# A nanobody interface on a prolyl isomerase from Diacronema lutheri

The target is a peptidyl-prolyl cis-trans isomerase from Diacronema lutheri. Its site combines a hydrophobic pocket, floored by strands, with a rim of loops and helices bearing polar and charged side chains.

Target sequence: MGSSFKVEMLVQIDEATQVPLILEVHPEWAPRGAARFRELVEAGYYDGCRFHRVVPNFMAQVGICGDPTLYAQWSSKRIEDDEPEQTNARGTVTFATSGPNARTCQVFFNLADNAFLDSQGFAPFAVVLGGGMADVVERIYDGYGEGAPKGRGPEQGRIKAEGDAYLASFPRLSYIAHAKALAA

Starting nanobody (VHH), numbered sequentially along the chain: QVQLQESGGGLVQAGGSLRLSCAASGNTFSNYDMGWYRQAPGKERELVASILSEGNTYYADSVKGRFTISRDNAKNTVYLQMNSLKPEDTAVYYCAAIHILRSFYSSWTVDDYDYWGQGTQVTVSS

A model of the two together, with the target as the first chain:
């Protein structure tokens, strides 16, 4: 279990606006999630990933990349669950999952205090530093909202299968331009 | 395990209103996103409205402005207020529930919902 480290995400909010977001990753909170996140960042996996599911007053989700082959490679690599050591408070970052031991590559930013997720096995591994919630995360484009068919945003299955070709229909989506681990 | 029971359907003239209720029993209601779907004869089941566990709502274009979805977690009940009803709203209406964990990864089709009610008929005469 390593010490905490920082990740910089350059977030492209819209065509004109790119803003740096600093995360502090805490392996002691969720060692398996923190290690996978570092692996994904160092592989460049998040570069170009759109925030495809942004539900106001809930969370902003990212991590289905625009290359279906690359997504299939990472989404086949499940990690075992971490025990939640931190609450899903506003400003924390947590892996999305579809059940026990099913975390792979998607993460979400808590936009509100979502403590009800704690009992569901969602284990935060990072936190947004400084003013990043107001300066960046709350500015992520949320006009499409929840994904189809429940909402009007991109359908996750079509992102997985069609990637960038499908996402071209959602030109307003904010995305991660680049992510990197910062030197200690 | 969750069990869902719809009520409030019936026959109504065009322009009228109905309020559908869906009572949930069993597991914690607050851990589920809820939706109303409908199926007209010869058509596929389609989304009418959804309400997430945290309260956000979404509507099909065909019902937006006429229908309102709401939930009461204390009563384990979701409601669909249907105003300005049209003959094309005629269908069997189904209540559905999906666990919030599943919604993070699933493509949300009718096959992704964990629980469905038995349905209630709504008939709108011209």
């Amino acid at each position: 279990m390593g010490s905490s480290f920082k990740v910089e995400m350059l977030v492209q909010i819209d065509e004109a606006t790119q803003v740096p977001l600093i995360l502090e990753v805490h392996p002691e909170w969720a060692p398996r999630g923190a290690a996978r996140f570092r692996e994904l960042v160092e592989a460049g996996y998040y570069d170009g990933c759109r925030f495809h599911r942004v539900v106001p007053n809930f969370m902003a989700q990212v991590g289905i990349c625009g290359d279906p082959t690359l997504y299939a490679q990472w989404s086949s690599k499940r990690i075992e669950d971490d025990e939640p050591e931190q609450t899903n408070a506003r400003g924390t970052v947590t892996f999305a999952t579809s059940g026990p031991n099913a975390r792979t590559c998607q993460v979400f930013f808590n936009l509100a205090d979502n403590a009800f997720l704690d009992s569901q096995g969602f284990a935060p591994f990072a936190v947004v530093l400084g003013g990043g919630m107001a300066d960046v995360v709350e500015r992520i484009y949320d006009g499409y909202g929840e994904g189809a068919p429940k909402g009007r945003g991109p359908e996750q299955g079509r992102i997985k299968a069609e990637g960038d070709a499908y996402l071209a229909s959602f030109p307003r989506l904010s995305y991660i331009a680049h992510a990197k681990a910062l030197a200690a | 395990q969750v069990q869902l029971q719809e009520s409030g359907g019936g026959l109504v003239q065009a322009g009228g209103s109905l309020r559908l209720s869906c009572a949930a029993s069993g597991n914690t209601f607050s851990n589920y996103d809820m939706g109303w779907y409908r199926q007209a004869p010869g058509k596929e089941r389609e989304l009418v409205a959804s309400i997430l566990s945290e309260g956000n709502t979404y509507y099909a274009d065909s019902v937006k402005g006429r229908f309102t979805i709401s939930r009461d977690n204390a009563k384990n009940t979701v409601y669909l207020q249907m105003n300005s009803l049209k003959p094309e709203d005629t269908a069997v209406y189904y209540c559905a529930a999906i666990h919030i964990l599943r919604s993070f990864y699933s493509s949300w089709t009718v096959d992704d919902y964990d629980y469905w009610g038995q349905g209630t008929q709504v008939t709108v005469s011209s």

All structures and outcomes here reflect a prediction model's reading of the interface rather than laboratory measurement. Each mutant is compared with the template, the best design up to that point. Edits always refer to the binder.

## CDR3 and CDR2 along the rim

The CDR3 edit Y105→F is predicted to bind worse than the starting template. Binder Y105 lies against target A96, T97, S98 and Q106 and hydrogen-bonds to the backbone of target A96 and T104. Phenylalanine lacks the hydroxyl, which may matter in this setting, but the mutant has no reliable pose to inspect. The template is unchanged.

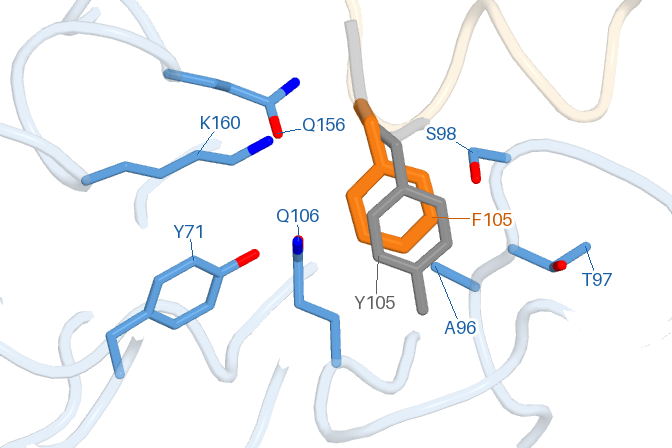
Y105→F near target A96, T97, S98 and Q106, with the old side chain gray, the new one orange and target residues blue. In every panel, a dashed line is a polar contact in that particular model; the text counts only contacts that most of the models share.

Combining Y105→F with N56→I in CDR2 and W108→G in CDR3 gives higher predicted affinity. Binder F105 still rests on target A96, T97 and S98. Binder I56 gives up a hydrogen bond to the target P56 backbone, and binder G108 loses the tryptophan's packing on target A148, P149 and K150. Meanwhile, binder S103 and S107 gain hydrogen bonds to target K150 and G157, respectively. Removing the bulky ring may let CDR3 settle differently, though no single edit can be credited. All three enter the template.

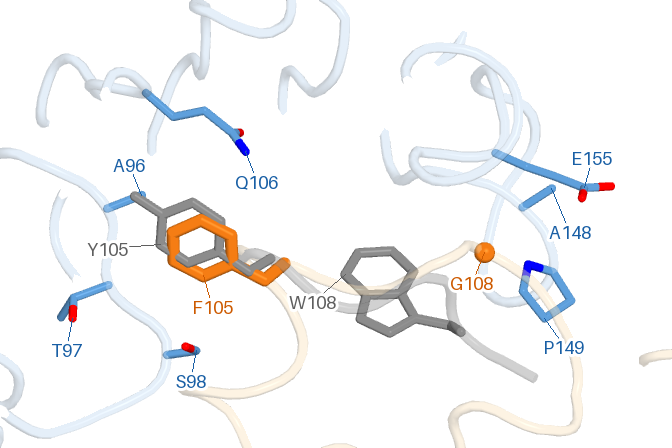
Y105→F and W108→G with target A96, T97, S98, A148 and P149.

With G55→R in CDR2, the nanobody is predicted to bind far better. The glycine has no lasting contact, whereas arginine hydrogen-bonds to target N114 and the backbone of target N57. Its long side chain and multiple donors plausibly suit this polar edge. The pose also shifts, bringing binder N31 onto target Q120 and moving binder L52 from target K150 to target F58. This mutant becomes the template.

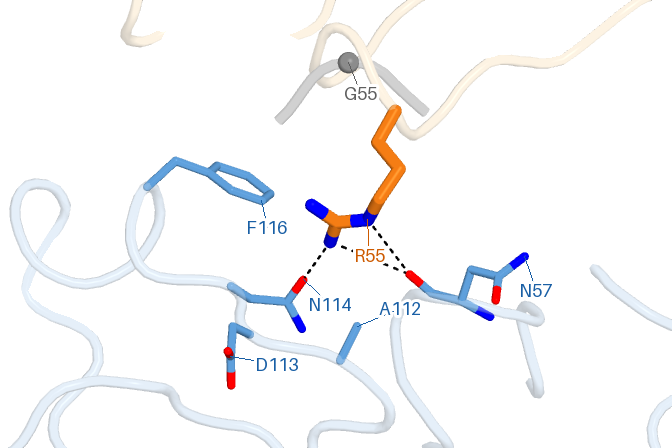
G55→R near target N57, D113 and N114, with the old binder laid onto the new pose.

Predicted affinity is about the same after S107→Q in CDR3. Serine only brushes target G147 through K150, while glutamine reaches the backbone of target A148 and Q156 and lies against target E155. The added hydrogen bonds may merely replace bonds to water. The template keeps serine.

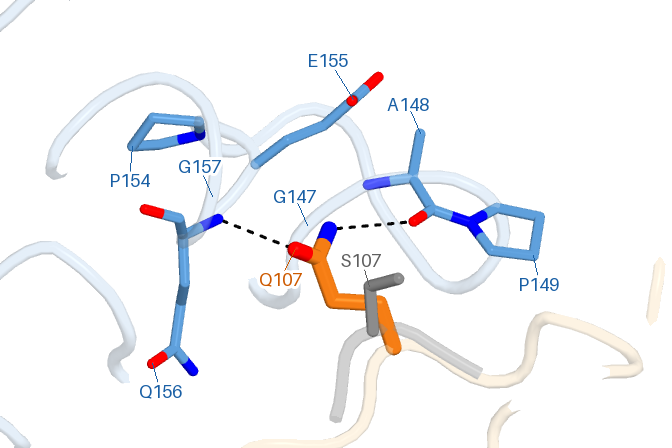
S107→Q among target A148, P149, E155 and Q156.

The CDR2 pair L52→I and R55→I is predicted to bind far worse. Binder L52 sits against target F58 and F116, and binder R55 bonds to target N57 and N114, but neither isoleucine holds a stable contact. Isoleucine cannot replace arginine's donors, and its branching may fit the aromatic patch less well than leucine's. The two effects cannot be separated, and both edits are dropped.

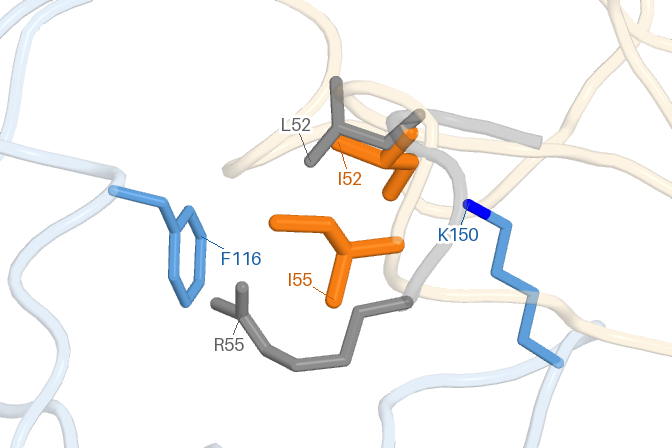
R55→I and L52→I with target F116 and K150, the old binder laid onto the new pose.

## The pocket and its neighboring loops

L101→R in CDR3 raises predicted affinity. Arginine retains leucine's contacts with target G99, Q120 and F122 and extends to target T97 and S98, while binder S107 settles against target G147. A side chain with a nonpolar stem and a polar tip seems to suit this partly exposed surface. The edit is carried forward.

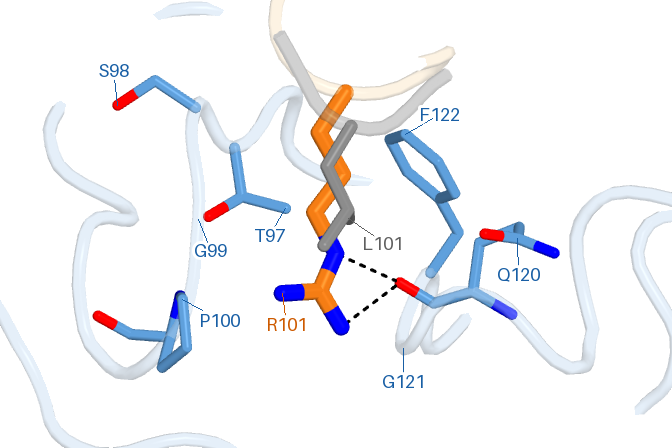
L101→R beside target T97, S98, G99, Q120 and F122.

A mutant carrying Y58→W in CDR2, with F104→W and S106→L in CDR3, is predicted to bind worse. Binder F104 fills the pocket formed by target F58, M59, A96, F108, L117 and F122. Tryptophan occupies it too, but loses target A96 and the backbone hydrogen bond to target Q61, suggesting a poorer fit. Binder W58 shifts its hydrogen bond from target P149 to K150, and binder L106 finds no steady partner. Any of the three could contribute, and none is kept.

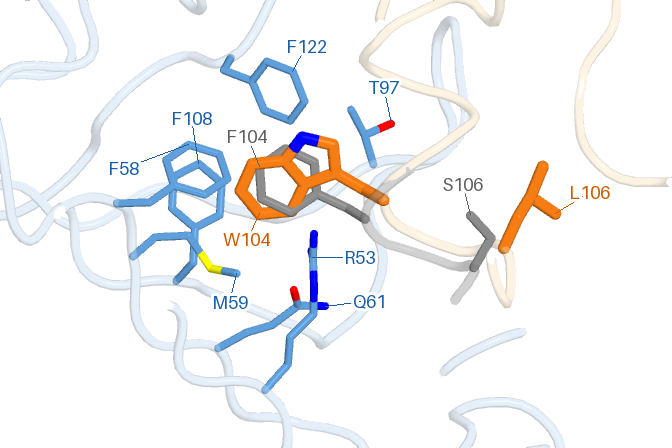
F104→W and S106→L with target F58, M59, Q61, F108 and F122.

In CDR1, N31→A leaves predicted affinity essentially level. Alanine still touches target Q120 but cannot make asparagine's hydrogen bond. Binder H99 now bonds to that glutamine, which may compensate for this and for contacts lost elsewhere. The template retains N31.

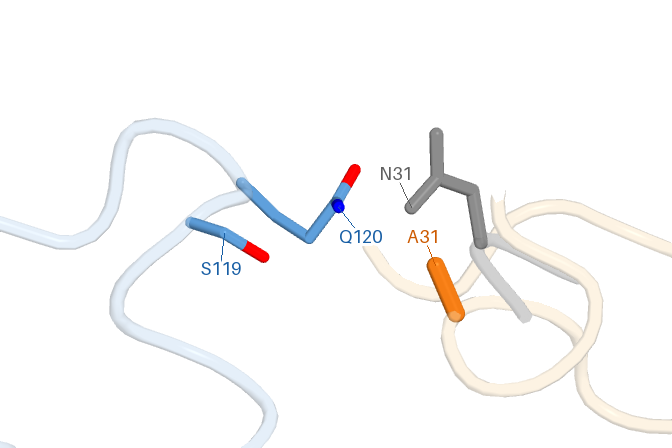
N31→A next to target S119 and Q120.

Predicted affinity is far lower with F104→L alone. Leucine still touches target F58 and F122, but no longer reaches target M59, A96, F108 or L117. Its backbone bonds to target R53 in place of Q61 and Q156. Hydrophobicity alone appears insufficient for a pocket that an aromatic ring fills more completely. Phenylalanine stays.

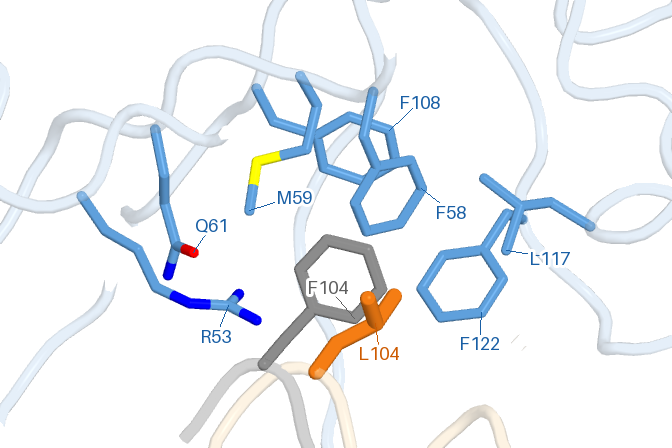
F104→L among target R53, F58, M59, F108, L117 and F122.

Together, the CDR3 edits F105→I and G108→L are predicted to bind worse. Binder I105 preserves the packing on target A96, T97 and S98, and binder L108 adds contact with target K150. However, binder L47 and Y58 lose target P149, and binder S107 loses target G147. Renewed bulk at binder position 108 may disturb that loop, although the isoleucine could also be responsible. Neither edit is adopted.

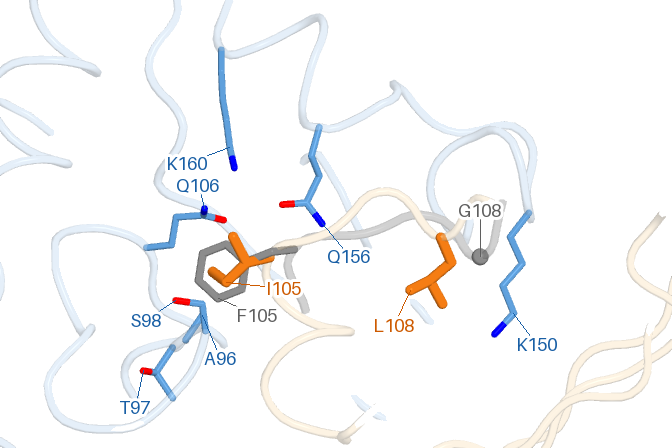
F105→I and G108→L with target A96, T97, S98 and K150.

## Around the target's K150 loop

Y58→F in CDR2 makes little difference to predicted affinity. The binder's tyrosine hydrogen-bonds to the target P149 backbone and lies along target K150. Phenylalanine forfeits the bond but contacts target V55, E146 and K150, so the hydroxyl seems dispensable. The template keeps tyrosine.

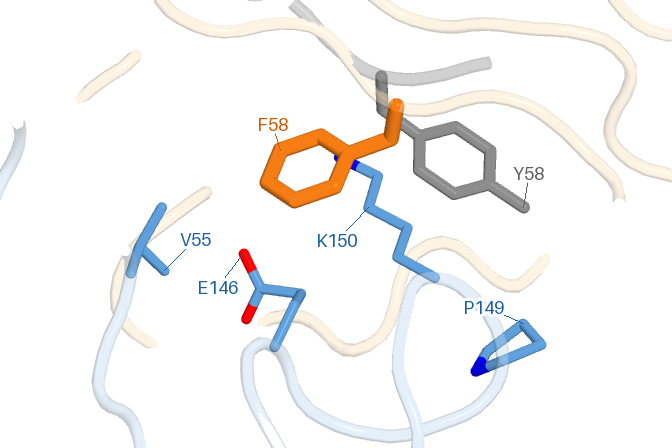
Y58→F beside target V55, E146, P149 and K150.

The CDR2 mutant S50→R is predicted to bind far worse. The serine accepts a hydrogen bond from target K150. Arginine forms a salt bridge with target E146, but places positive charge near target R53 and K150, and the salt bridge from binder D33 to target K150 disappears. Repulsion and crowding probably outweigh the new pairing, and the edit is discarded.

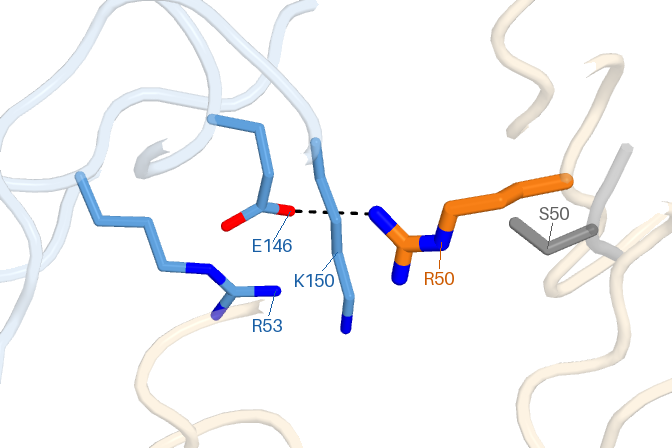
S50→R among target R53, E146 and K150.

With Y58→M, predicted affinity is roughly unchanged. Methionine loses the bond to target P149 but lies against target E146 and K150. Nonpolar contact with the lysine's stem apparently suffices, even without a ring. The template stays as it is.

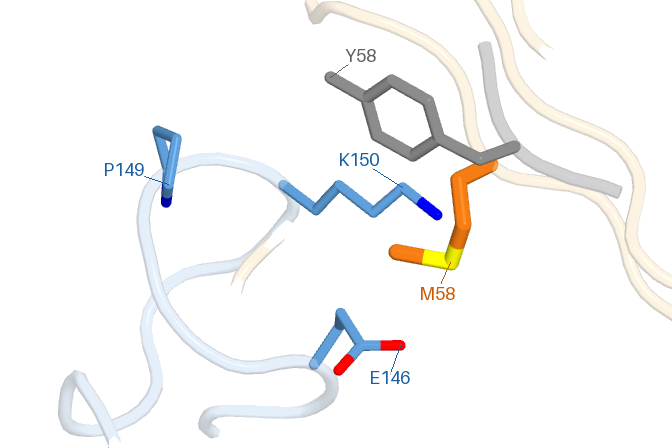
Y58→M near target E146, P149 and K150.

Y58→R, R101→N and S106→G together give far lower predicted affinity. Binder R58 pairs with target E146, but the bond from binder S50 to target K150 is lost. The shorter N101 gives up target G99 and Q120. Binder G106, like serine, only grazes target Q156, while neighboring binder S107 loses target G147 and A148. The cause cannot be assigned to one edit, and none is retained.

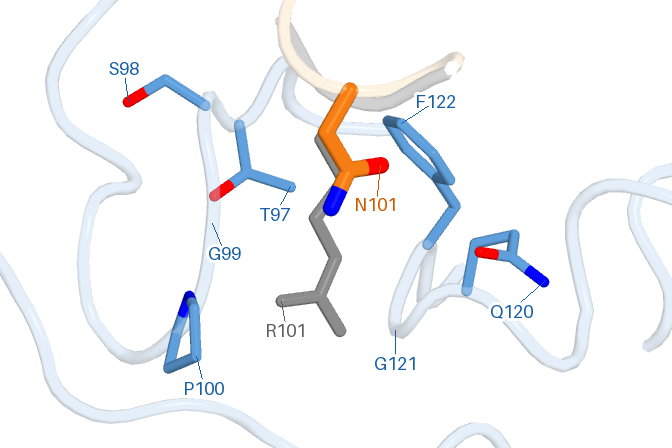
R101→N beside target T97, S98, G99, Q120 and F122.

The combination of S50→N, Y58→R and F104→L is predicted to bind far worse. Binder N50 loses the hydrogen bond to target K150, and binder R58 pairs with target E146 while approaching the like-charged target R53. Binder L104 again leaves much of the pocket untouched. Since that edit is very costly alone, it may account for much of the loss. The template is unchanged.

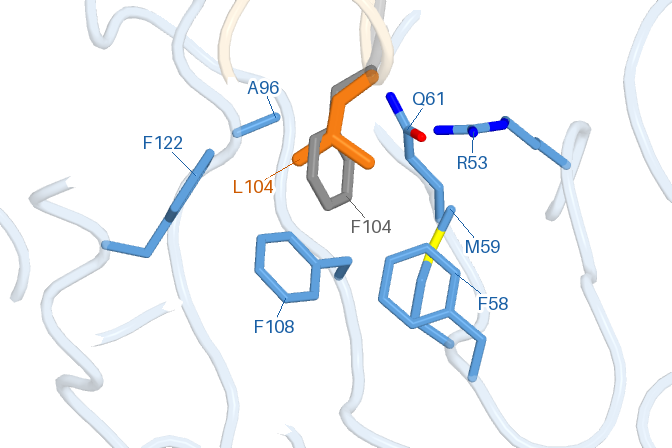
F104→L with target F58, M59, A96, F108 and F122.

## Around the target's Q120

N31→R in CDR1 with R101→Q in CDR3 is predicted to bind better. Binder R31 lies against target Q120 without asparagine's hydrogen bond. Binder Q101 keeps contact with target T97, G99 and F122 and adds a hydrogen bond to the target Q120 backbone. That bond is a plausible source of the gain, though neither edit is tested alone. Both enter the template.

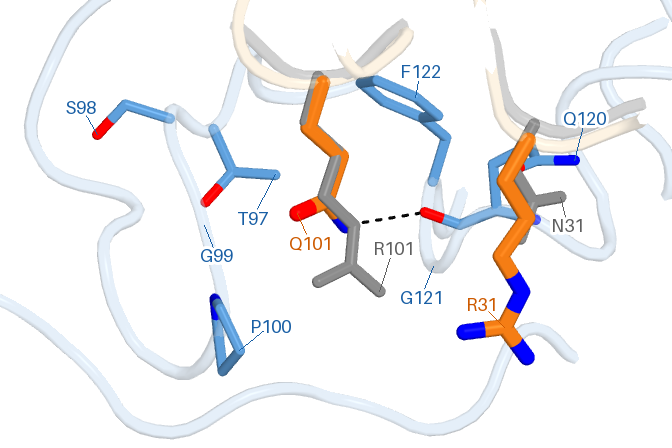
R101→Q and N31→R with target T97, G99, Q120 and F122.

## What the target favors

This mutant is the best design overall and is predicted to bind far better than the start, with a confidently modelled interface. It carries N31→R, G55→R, N56→I, L101→Q, Y105→F and W108→G.

Final sequence: QVQLQESGGGLVQAGGSLRLSCAASGNTFSRYDMGWYRQAPGKERELVASILSERITYYADSVKGRFTISRDNAKNTVYLQMNSLKPEDTAVYYCAAIHIQRSFFSSGTVDDYDYWGQGTQVTVSS

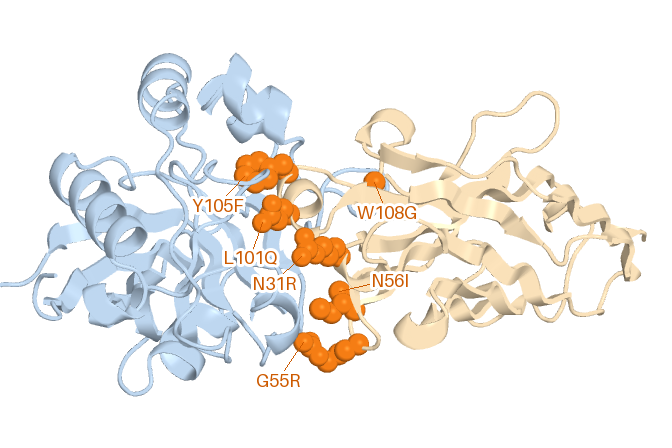
The whole final complex, with the target pale blue, the binder pale orange and side chains that differ from the start as orange spheres.

The predictions favor phenylalanine at binder position 104, filling the hydrophobic pocket, and arginine at 55, donating hydrogen bonds to target N57, D113 and N114. Binder L52 and I56 cover target F58 and F116 with aliphatic side chains, and binder F105 lies across target A96 through S98. At binder position 101, the favored designs carry arginine or glutamine, polar and long enough to span target T97 to Q120.

Target K150 is best met by the acidic D33 and small, neutral S50 of the binder. Binder position 58 accepts tyrosine, phenylalanine or methionine, and positions 31 and 107 also tolerate change. Glycine at binder position 108 accompanies the better designs, although its effect is never isolated.

The predictions argue against shrinking binder F104 to leucine, placing arginine at binder position 50, or replacing binder L52 and R55 together with isoleucine. Tryptophan at 104 and arginine at 58 appear only in combinations with lower predicted affinity, so the case against them is less certain.